# Designing a minibinder for an OsmC family protein

How can a small protein grip a surface crowded with arginines? This helical site on an OsmC family protein from the Terrabacteria group mixes them with leucine, valine and alanine. Each arginine offers a charged, hydrogen-bonding tip and a hydrocarbon stem, and a binder must compete with water for the tip.

Target sequence: MTFEQTAHPFDEAALHETEKTNPNPGDTRLWVERTGVRRYTGRSSRGAQVQVGSVSDEGAFTPGELLKIALAACSGLASDQPLSRRLGETYDAKFYVSGAPDRENEVYPVLDEVLELDLSELDANAQERLMLVVERAIDRTCTVGRTLKAGTQVRLVIEGES

Starting binder, 86 residues: SARRRLFERFQDALAELQRRAPSIESLAELAEVAEELARRALRRAGVEVTDDYVGMVVDALLEAVAEPLTDPAKQREVFRDHVRLN

In silico complex, binder last:
């Protein structure tokens, strides 16, 4: 039996079976490439990149930080339409996100978000109603938040031959 | 179409919610009334009443009443952004 060695041309390679049966939206491909000792670069077929490393690596996020950033950005995107309609397209918003790890179990048992908005032009009743609208929009449409709440299965296939 | 019928019933629900909103003092009650009106809108439009569709219509009602919106074009924009029928 003879094995052929093949290259790993990520941008031009045929899709893995998992990518065919459980595809990313919009035919996007996603991968994380090892680019140094304990250093990775996340990439997409649309040209997005992110540096991944440890807390000591300048210009890199840790994986836990990226999880938190993904949650906060998803909440921002989920709330953007109702906020922009009410406050104007140039409104400012900032989501802070935090969570201490449970070191025994290696999880984040709680992730917290704080949304900062300038609502000073709204009276108290209008502020409360807008906050309710935003909260419901995030609860219903933030896929990342809903995924974390559901406890999604993660499956791994290791391919060692080329 | 079911989408057009539901939008018309959403407008009816919004008008009723707007009339009742001044007498509703808590957000919890406002959301409860919006849910009742959303269920009614779905039934009257002949659309399946599921928790998912109810939540979509409630979200649209709550946003539309919060401003409040009186312009039908703006009401349609809010409805379209929240309500996705299969």
């Amino acid at each position: 039996m003879t094995f052929e060695q093949t290259a790993h041309p990520f941008d031009e390679a045929a899709l893995h079976e998992t990518e065919k049966t459980n595809p990313n939206p919009g035919d996007t491909r996603l991968w994380v490439e090892r680019t140094g000792v304990r250093r990775y670069t996340g990439r997409s077929s649309r040209g997005a990149q992110v540096q991944v490393g440890s807390v000591s690596d300048e210009g890199a996020f840790t994986p836990g930080e990226l999880l938190k950033i993904a949650l906060a950005a998803c909440s921002g995107l989920a709330s953007d339409q109702p906020l922009s309609r009410r406050l104007g397209e140039t409104y400012d918003a900032k989501f802070y996100v935090s969570g201490a790890p449970d070191r025994e179990n290696e999880v984040y048992p709680v992730l917290d978000e704080v949304l900062e908005l300038d609502l000073s032009e709204l009276d108290a009743n209008a502020q409360e109603r807008l906050m309710l609208v935003v909260e419901r929009a995030i609860d219903r449409t933030c896929t990342v938040g809903r995924t974390l709440k559901a406890g999604t299965q993660v499956r791994l296939v290791i391919e060692g031959e080329s | 179409s079911a989408r057009r019928r539901l939008f018309e019933r959403f407008q009816d629900a919004l008008a009723e919610l707007q009339r009742r909103a001044p007498s509703i003092e808590s957000l919890a009650e406002l959301a409860e009334v919006a849910e009742e009106l959303a269920r009614r809108a779905l039934r009257r439009a002949g659309v399946e009443v599921t928790d998912d569709y109810v939540g979509m219509v409630v979200d649209a009602l709550l946003e539309a009443v919060a401003e409040p919106l009186t312009d039908p074009a703006k009401q349609r924009e809010v409805f379209r952004d929240h309500v996705r029928l299969n």

All structures and binding outcomes here are computed, not measured. Each variant makes replacements in the incumbent, the best binder so far.

## 1. D52->P and R84->S

Is binding gained or reduced with D52->P and R84->S?

Result: Predicted binding is reduced. Binder D52, in helix 3, makes a backbone hydrogen bond with target R140, which proline only grazes. Loop position 84 has no lasting target contact either way. The lost bond is a plausible cause, and the starting design stays the incumbent.

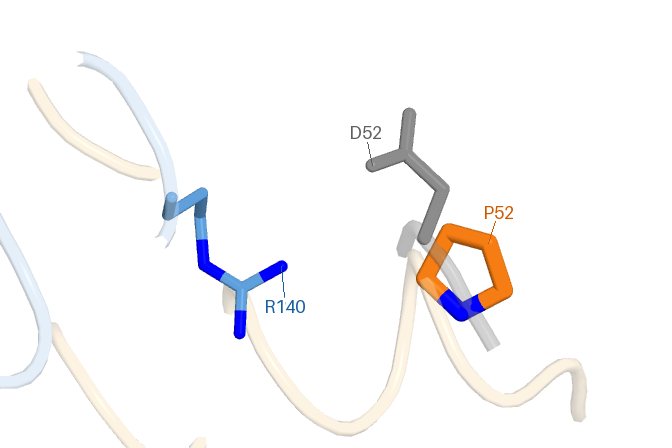
Binder D52->P is shown near target R140, with the old side chain gray, the new one orange and the target blue. These views use one predicted model apiece and draw its polar contacts as dashes; the text counts only contacts that most of the models share.

## 2. L62->M and E63->P

What consequence do L62->M and E63->P have for binding?

Result: Modelled binding becomes much weaker. Binder L62 rests against target L132 and R136, while E63 meets target P82 and V133 and forms a salt bridge with R85. The variant cannot be placed reliably, perhaps because proline disrupts helix 3.

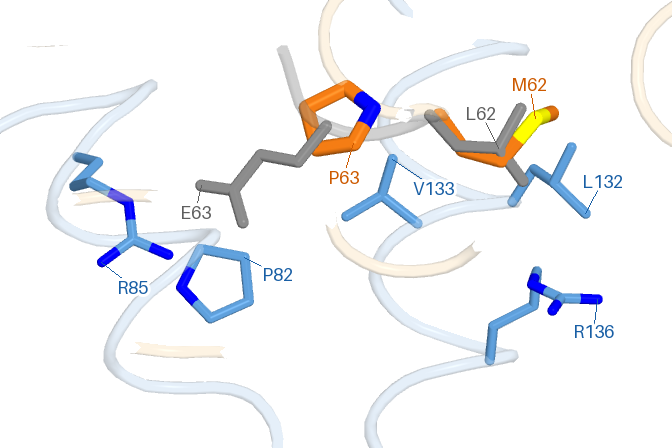
Binder L62->M and E63->P are overlaid on the earlier pose beside target P82, R85, L132, V133 and R136.

## 3. E67->Q and H82->D

Where do E67->Q and H82->D belong: stronger binder, weaker binder, or no change?

Result: A much weaker binder is predicted. Binder loop residue E67 lies against target R86, and H82 in helix 4 brushes target R85. Glutamine removes a negative charge near the arginines, but aspartate adds one. With no dependable pose, the cause is unclear.

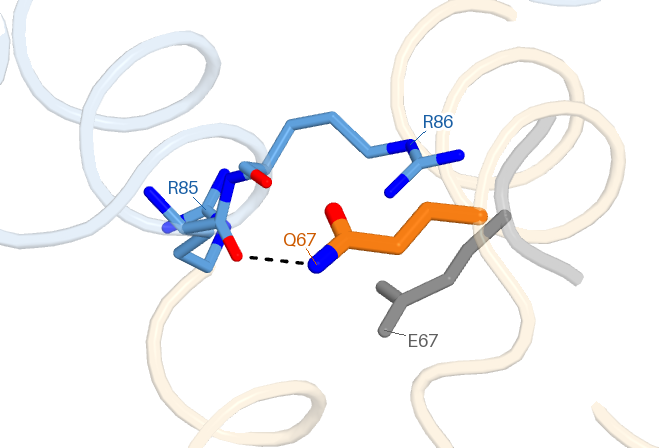
Binder E67->Q appears with target R85 and R86.

## 4. L62->V and D81->N

Do L62->V and D81->N raise or lower binding?

Result: They sharply lower predicted binding, leaving the pose uncertain. Valine may fall short of target L132 and R136, which binder L62 reaches. Asparagine lacks the charge that lets binder D81 pair with target R85. Either loss could matter.

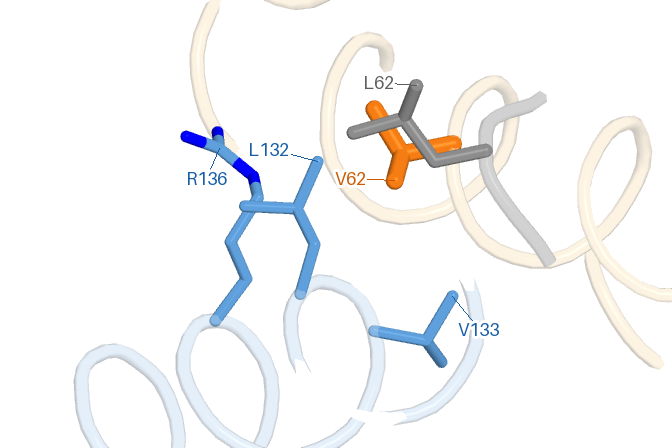
Binder L62->V appears with target L132, V133 and R136.

## 5. A21->V and V78->F

What happens to binding with A21->V and V78->F?

Result: It is expected to become far weaker. Binder A21 in helix 1 skims target R129, and V78 in helix 4 leans on target R85. The larger side chains may crowd these spots, though no trustworthy pose confirms this.

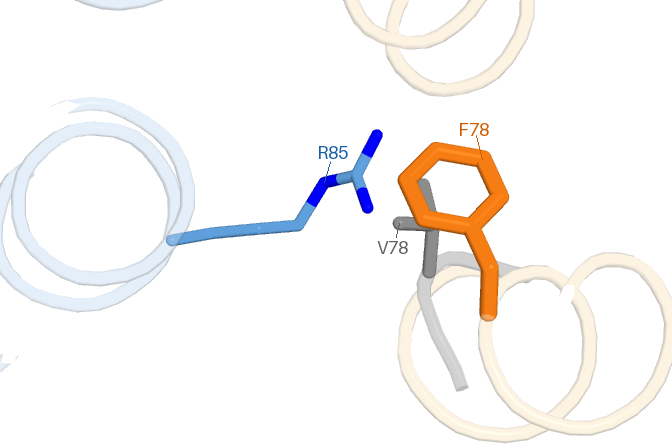
Binder V78->F is shown with target R85.

## 6. A21->Y and E63->W

Do A21->Y and E63->W give a stronger, weaker or unchanged binder?

Result: The modelled binder is far weaker and has no reliable placement. Tryptophan cannot keep binder E63's salt bridge to target R85, and tyrosine adds a ring where alanine hardly reaches target R129. Lost charge and added bulk may both contribute.

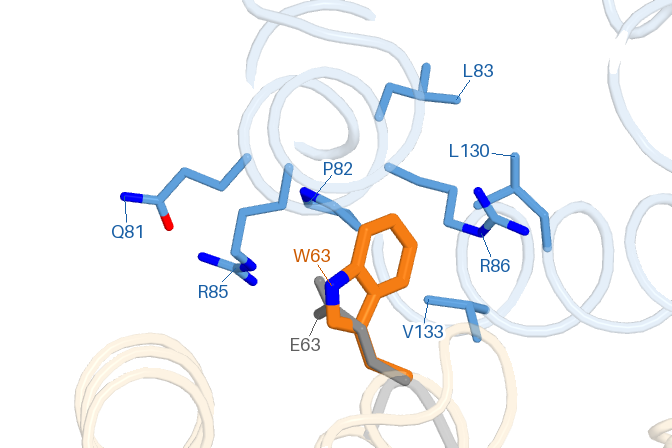
Binder E63->W is overlaid on the earlier pose among target residues including P82, R85, R86 and V133.

## 7. A21->K, D51->K and G55->I

Is binding gained or reduced with A21->K, D51->K and G55->I?

Result: Computed binding is greatly reduced. The original residues only graze the target: A21 at R129, D51 at R140, and G55 at R136 and R140. The new pose is unresolved, but these arginines could repel the lysines, and isoleucine may lack room.

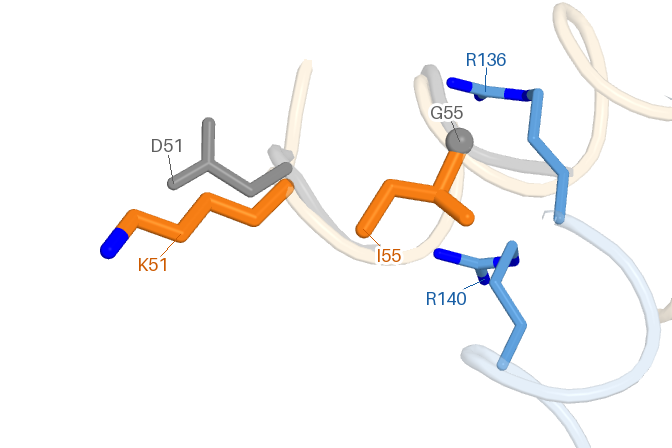
Binder G55->I and D51->K are overlaid on the earlier pose near target R136 and R140.

## 8. D52->E and E67->R

How do D52->E and E67->R affect binding?

Result: Predicted binding becomes much weaker, with no settled pose. Binder position 52 keeps its charge near target R140, whereas position 67 turns positive beside target R86. Repulsion between arginines is a reasonable suspect.

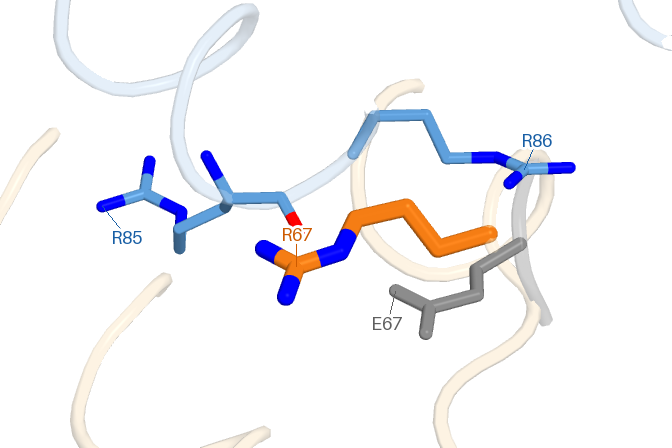
Binder E67->R is overlaid on the earlier pose near target R85 and R86.

## 9. D52->Y, V58->W and H82->E

Which bin fits D52->Y, V58->W and H82->E: stronger, weaker or unchanged?

Result: Weaker, by prediction. Binder D52 bonds with target R140, V58 sits against target R136, and H82 skims target R85. Two large aromatics may fit poorly along helix 3, but the variant's contacts are uncertain.

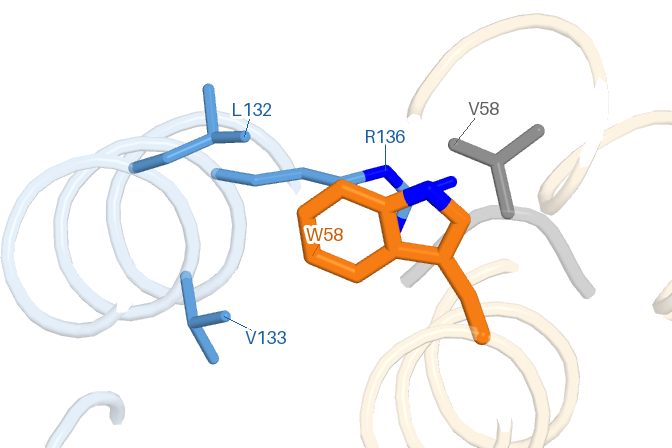
Binder V58->W appears with target L132, V133 and R136.

## 10. A21->D and L27->K

Does binding rise or fall with A21->D and L27->K?

Result: Modelled binding falls, and no clear pose emerges. Binder L27, in helix 2, nestles against target E128, R129 and L132. Lysine probably suits this packing less well, and any attraction between the new aspartate and target R129 does not rescue the pair.

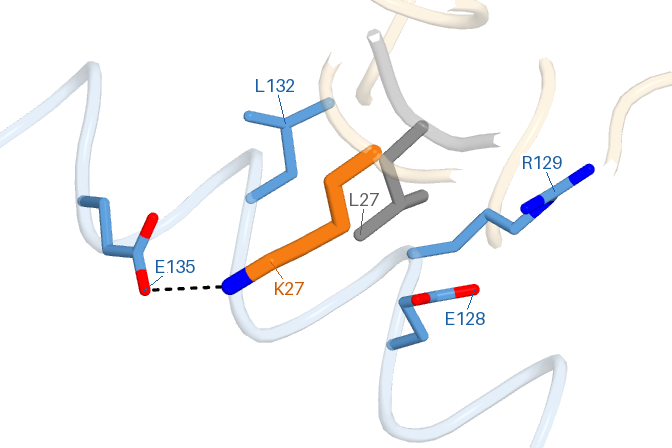
Binder L27->K appears with target E128, R129, L132 and E135.

## 11. L27->F, L30->S and D52->S

What do L27->F, L30->S and D52->S do to binding?

Result: It is predicted to weaken greatly. Both binder leucines press on target R129, and a rigid ring and a small polar group may spoil that fit. Position 52 also loses its charge near target R140. The new contacts cannot be established.

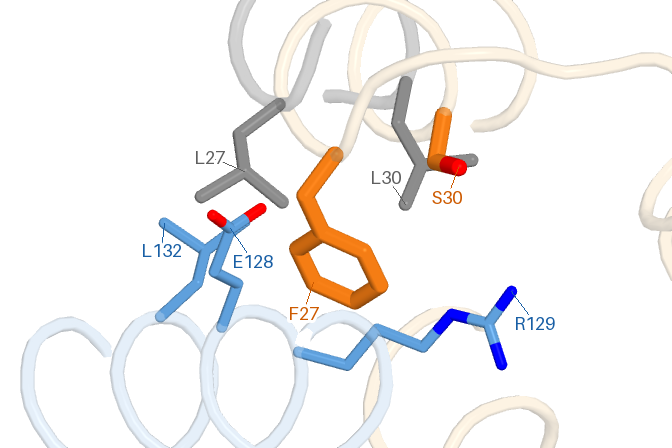
Binder L27->F and L30->S appear with target E128, R129 and L132.

## 12. I24->E, D52->V and D81->H

Is the binder stronger, weaker or unchanged with I24->E, D52->V and D81->H?

Result: Much weaker, as computed, and without a credible pose. The binder gains an acid where I24 brushes target R129, but loses those beside target R140 and R85. Giving up binder D81's salt bridge may be costly. The starting design is still the incumbent.

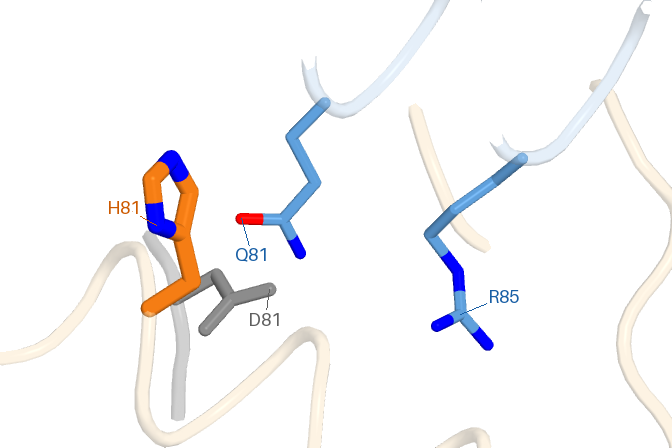
Binder D81->H is shown with target Q81 and R85.

## 13. D52->E, E63->D and A66->I

Is binding gained or reduced with D52->E, E63->D and A66->I?

Result: A gain is predicted, and all three replacements enter the incumbent. Binder A66 packs only against target R129, whereas I66 also reaches R86, A126, L130 and V133, plausibly burying more nonpolar surface. The shorter binder D63 leaves target P82, keeps V133 and the R85 salt bridge, and adds a salt bridge and backbone hydrogen bond with R86.

Binder V65 also gains a backbone hydrogen bond to target R129, while E52 loses steady target contact and E67 stops resting on target R86. Positions 63 and 66 look like the sources of the gain, but neither replacement is tested alone.

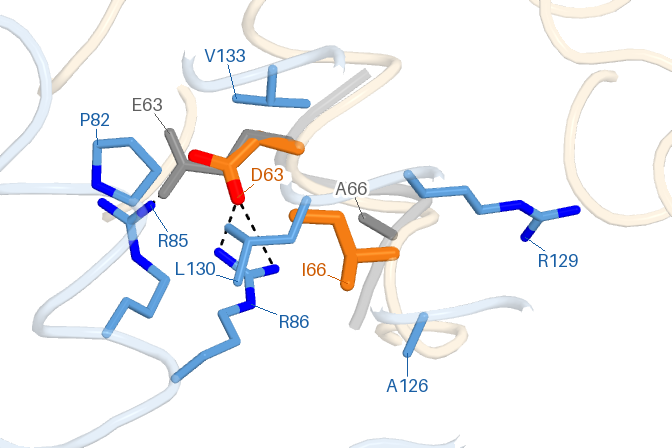
Binder E63->D and A66->I appear with target P82, R85, R86, A126, R129, L130 and V133.

## 14. M56->F and V58->K

What consequence do M56->F and V58->K have for binding?

Result: Modelled binding becomes far weaker, so the incumbent stands. Binder M56 grazes target R140, and V58 lies against target R136. Lysine may repel that arginine and phenylalanine may fit badly, though the pose is too uncertain to tell.

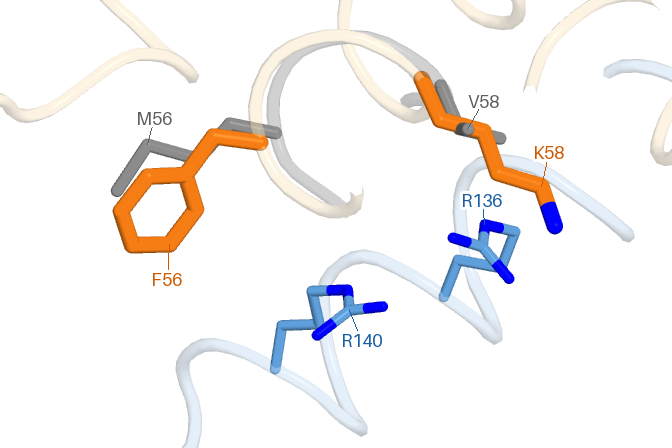
Binder V58->K and M56->F appear with target R136 and R140.

## 15. A21->S and V65->A

Where do A21->S and V65->A belong: stronger binder, weaker binder, or no change?

Result: A stronger binder is predicted, and both carry forward. Binder S21 hydrogen-bonds to target R129, which alanine only brushes. Binder A65 keeps its backbone bond to the same arginine. A small hydroxyl may suit position 21, although the larger residues tried there all come with other replacements, as does serine.

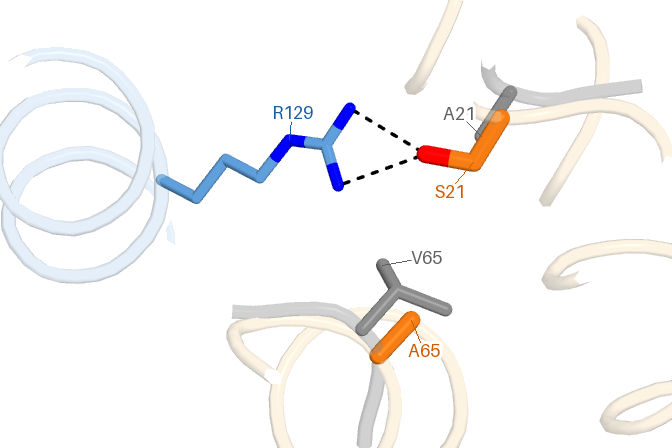
Binder V65->A and A21->S are shown with target R129.

## 16. V58->A and L69->M

Do V58->A and L69->M raise or lower binding?

Result: They raise predicted binding, making this the incumbent. Binder A58 gives up most of valine's contact with target R136, while loop residue M69 just reaches target R86, where leucine has no lasting contact. Salt bridges appear from binder E35 to target R136 and from binder E67 to target R86. Trimming position 58 may open the way for the first, though the pair's effects cannot be separated.

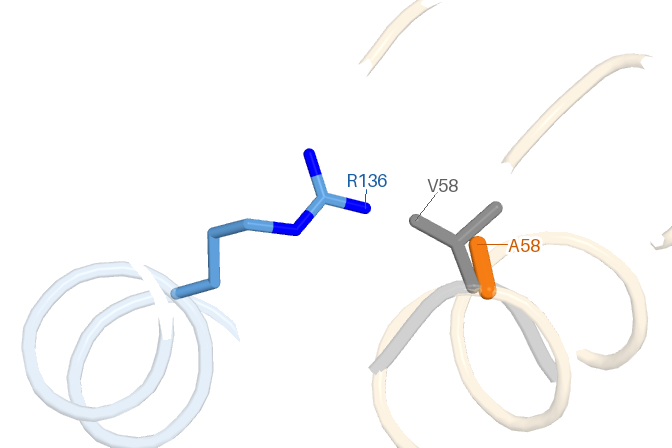
Binder V58->A is shown with target R136.

## 17. A64->L and D81->S

What happens to binding with A64->L and D81->S?

Result: Computed binding becomes much weaker, and neither is kept. Binder S81 loses aspartate's salt bridge to target R85 and scarcely meets Q81. Binder position 64 shifts its glancing contact from target R86 to R85. The backbone bond with target R129 passes from binder A65 to S21, and binder I66 loses target A126. Every variant that removes D81 fares badly, suggesting that its charge matters.

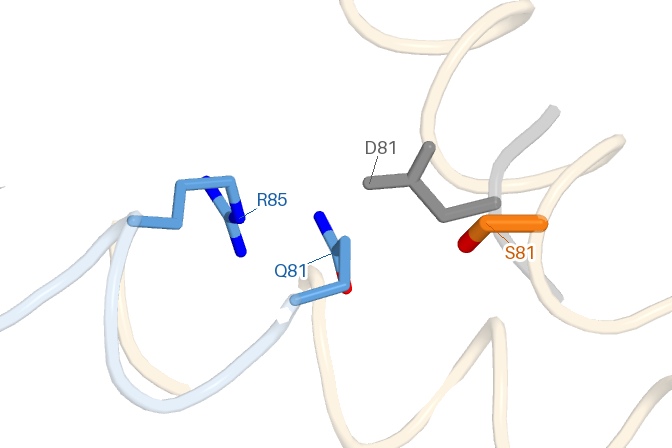
Binder D81->S appears with target Q81 and R85.

## What the target wants

Variant 16 is the overall best, predicted to bind far better than the start. It carries A21->S, D52->E, V58->A, E63->D, V65->A, A66->I and L69->M.

Final binder: SARRRLFERFQDALAELQRRSPSIESLAELAEVAEELARRALRRAGVEVTDEYVGMVADALLDAAIEPMTDPAKQREVFRDHVRLN

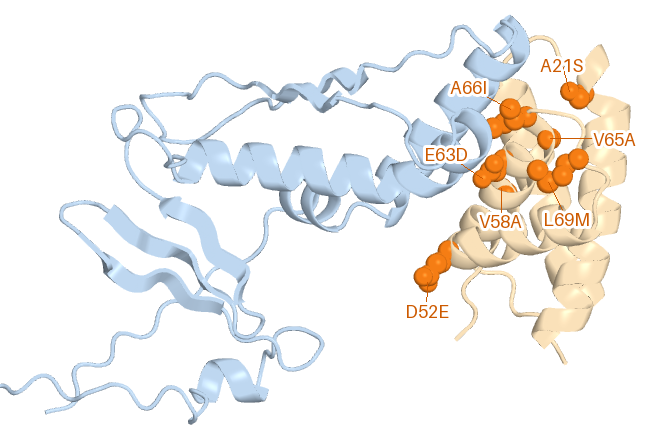
The final complex shows the target in pale blue and the binder in pale orange, with side chains changed from the start as orange spheres.

The predictions favor acids placed to meet the target's arginines: binder E35 at R136, D59 at R136 and R140, D63 at R85 and R86, E67 at R86, and D81 at R85. Target R129 takes hydrogen bonds from a small polar residue at binder position 21 and through the backbone at 65.

They also favor aliphatic packing. Binder I66 covers the patch around target L130 and V133, and binder L27 and L62 meet target L132. Binder L30, M56 and V78 lie against target R129, R140 and R85, respectively, while position 58 appears to do best small.

They disfavor new positive charges near the arginines, proline in helix 3, bulky aromatics at the positions tried, and loss of the acids at binder positions 63, 67 and 81. Because the replacements come in groups, each of these preferences remains an inference.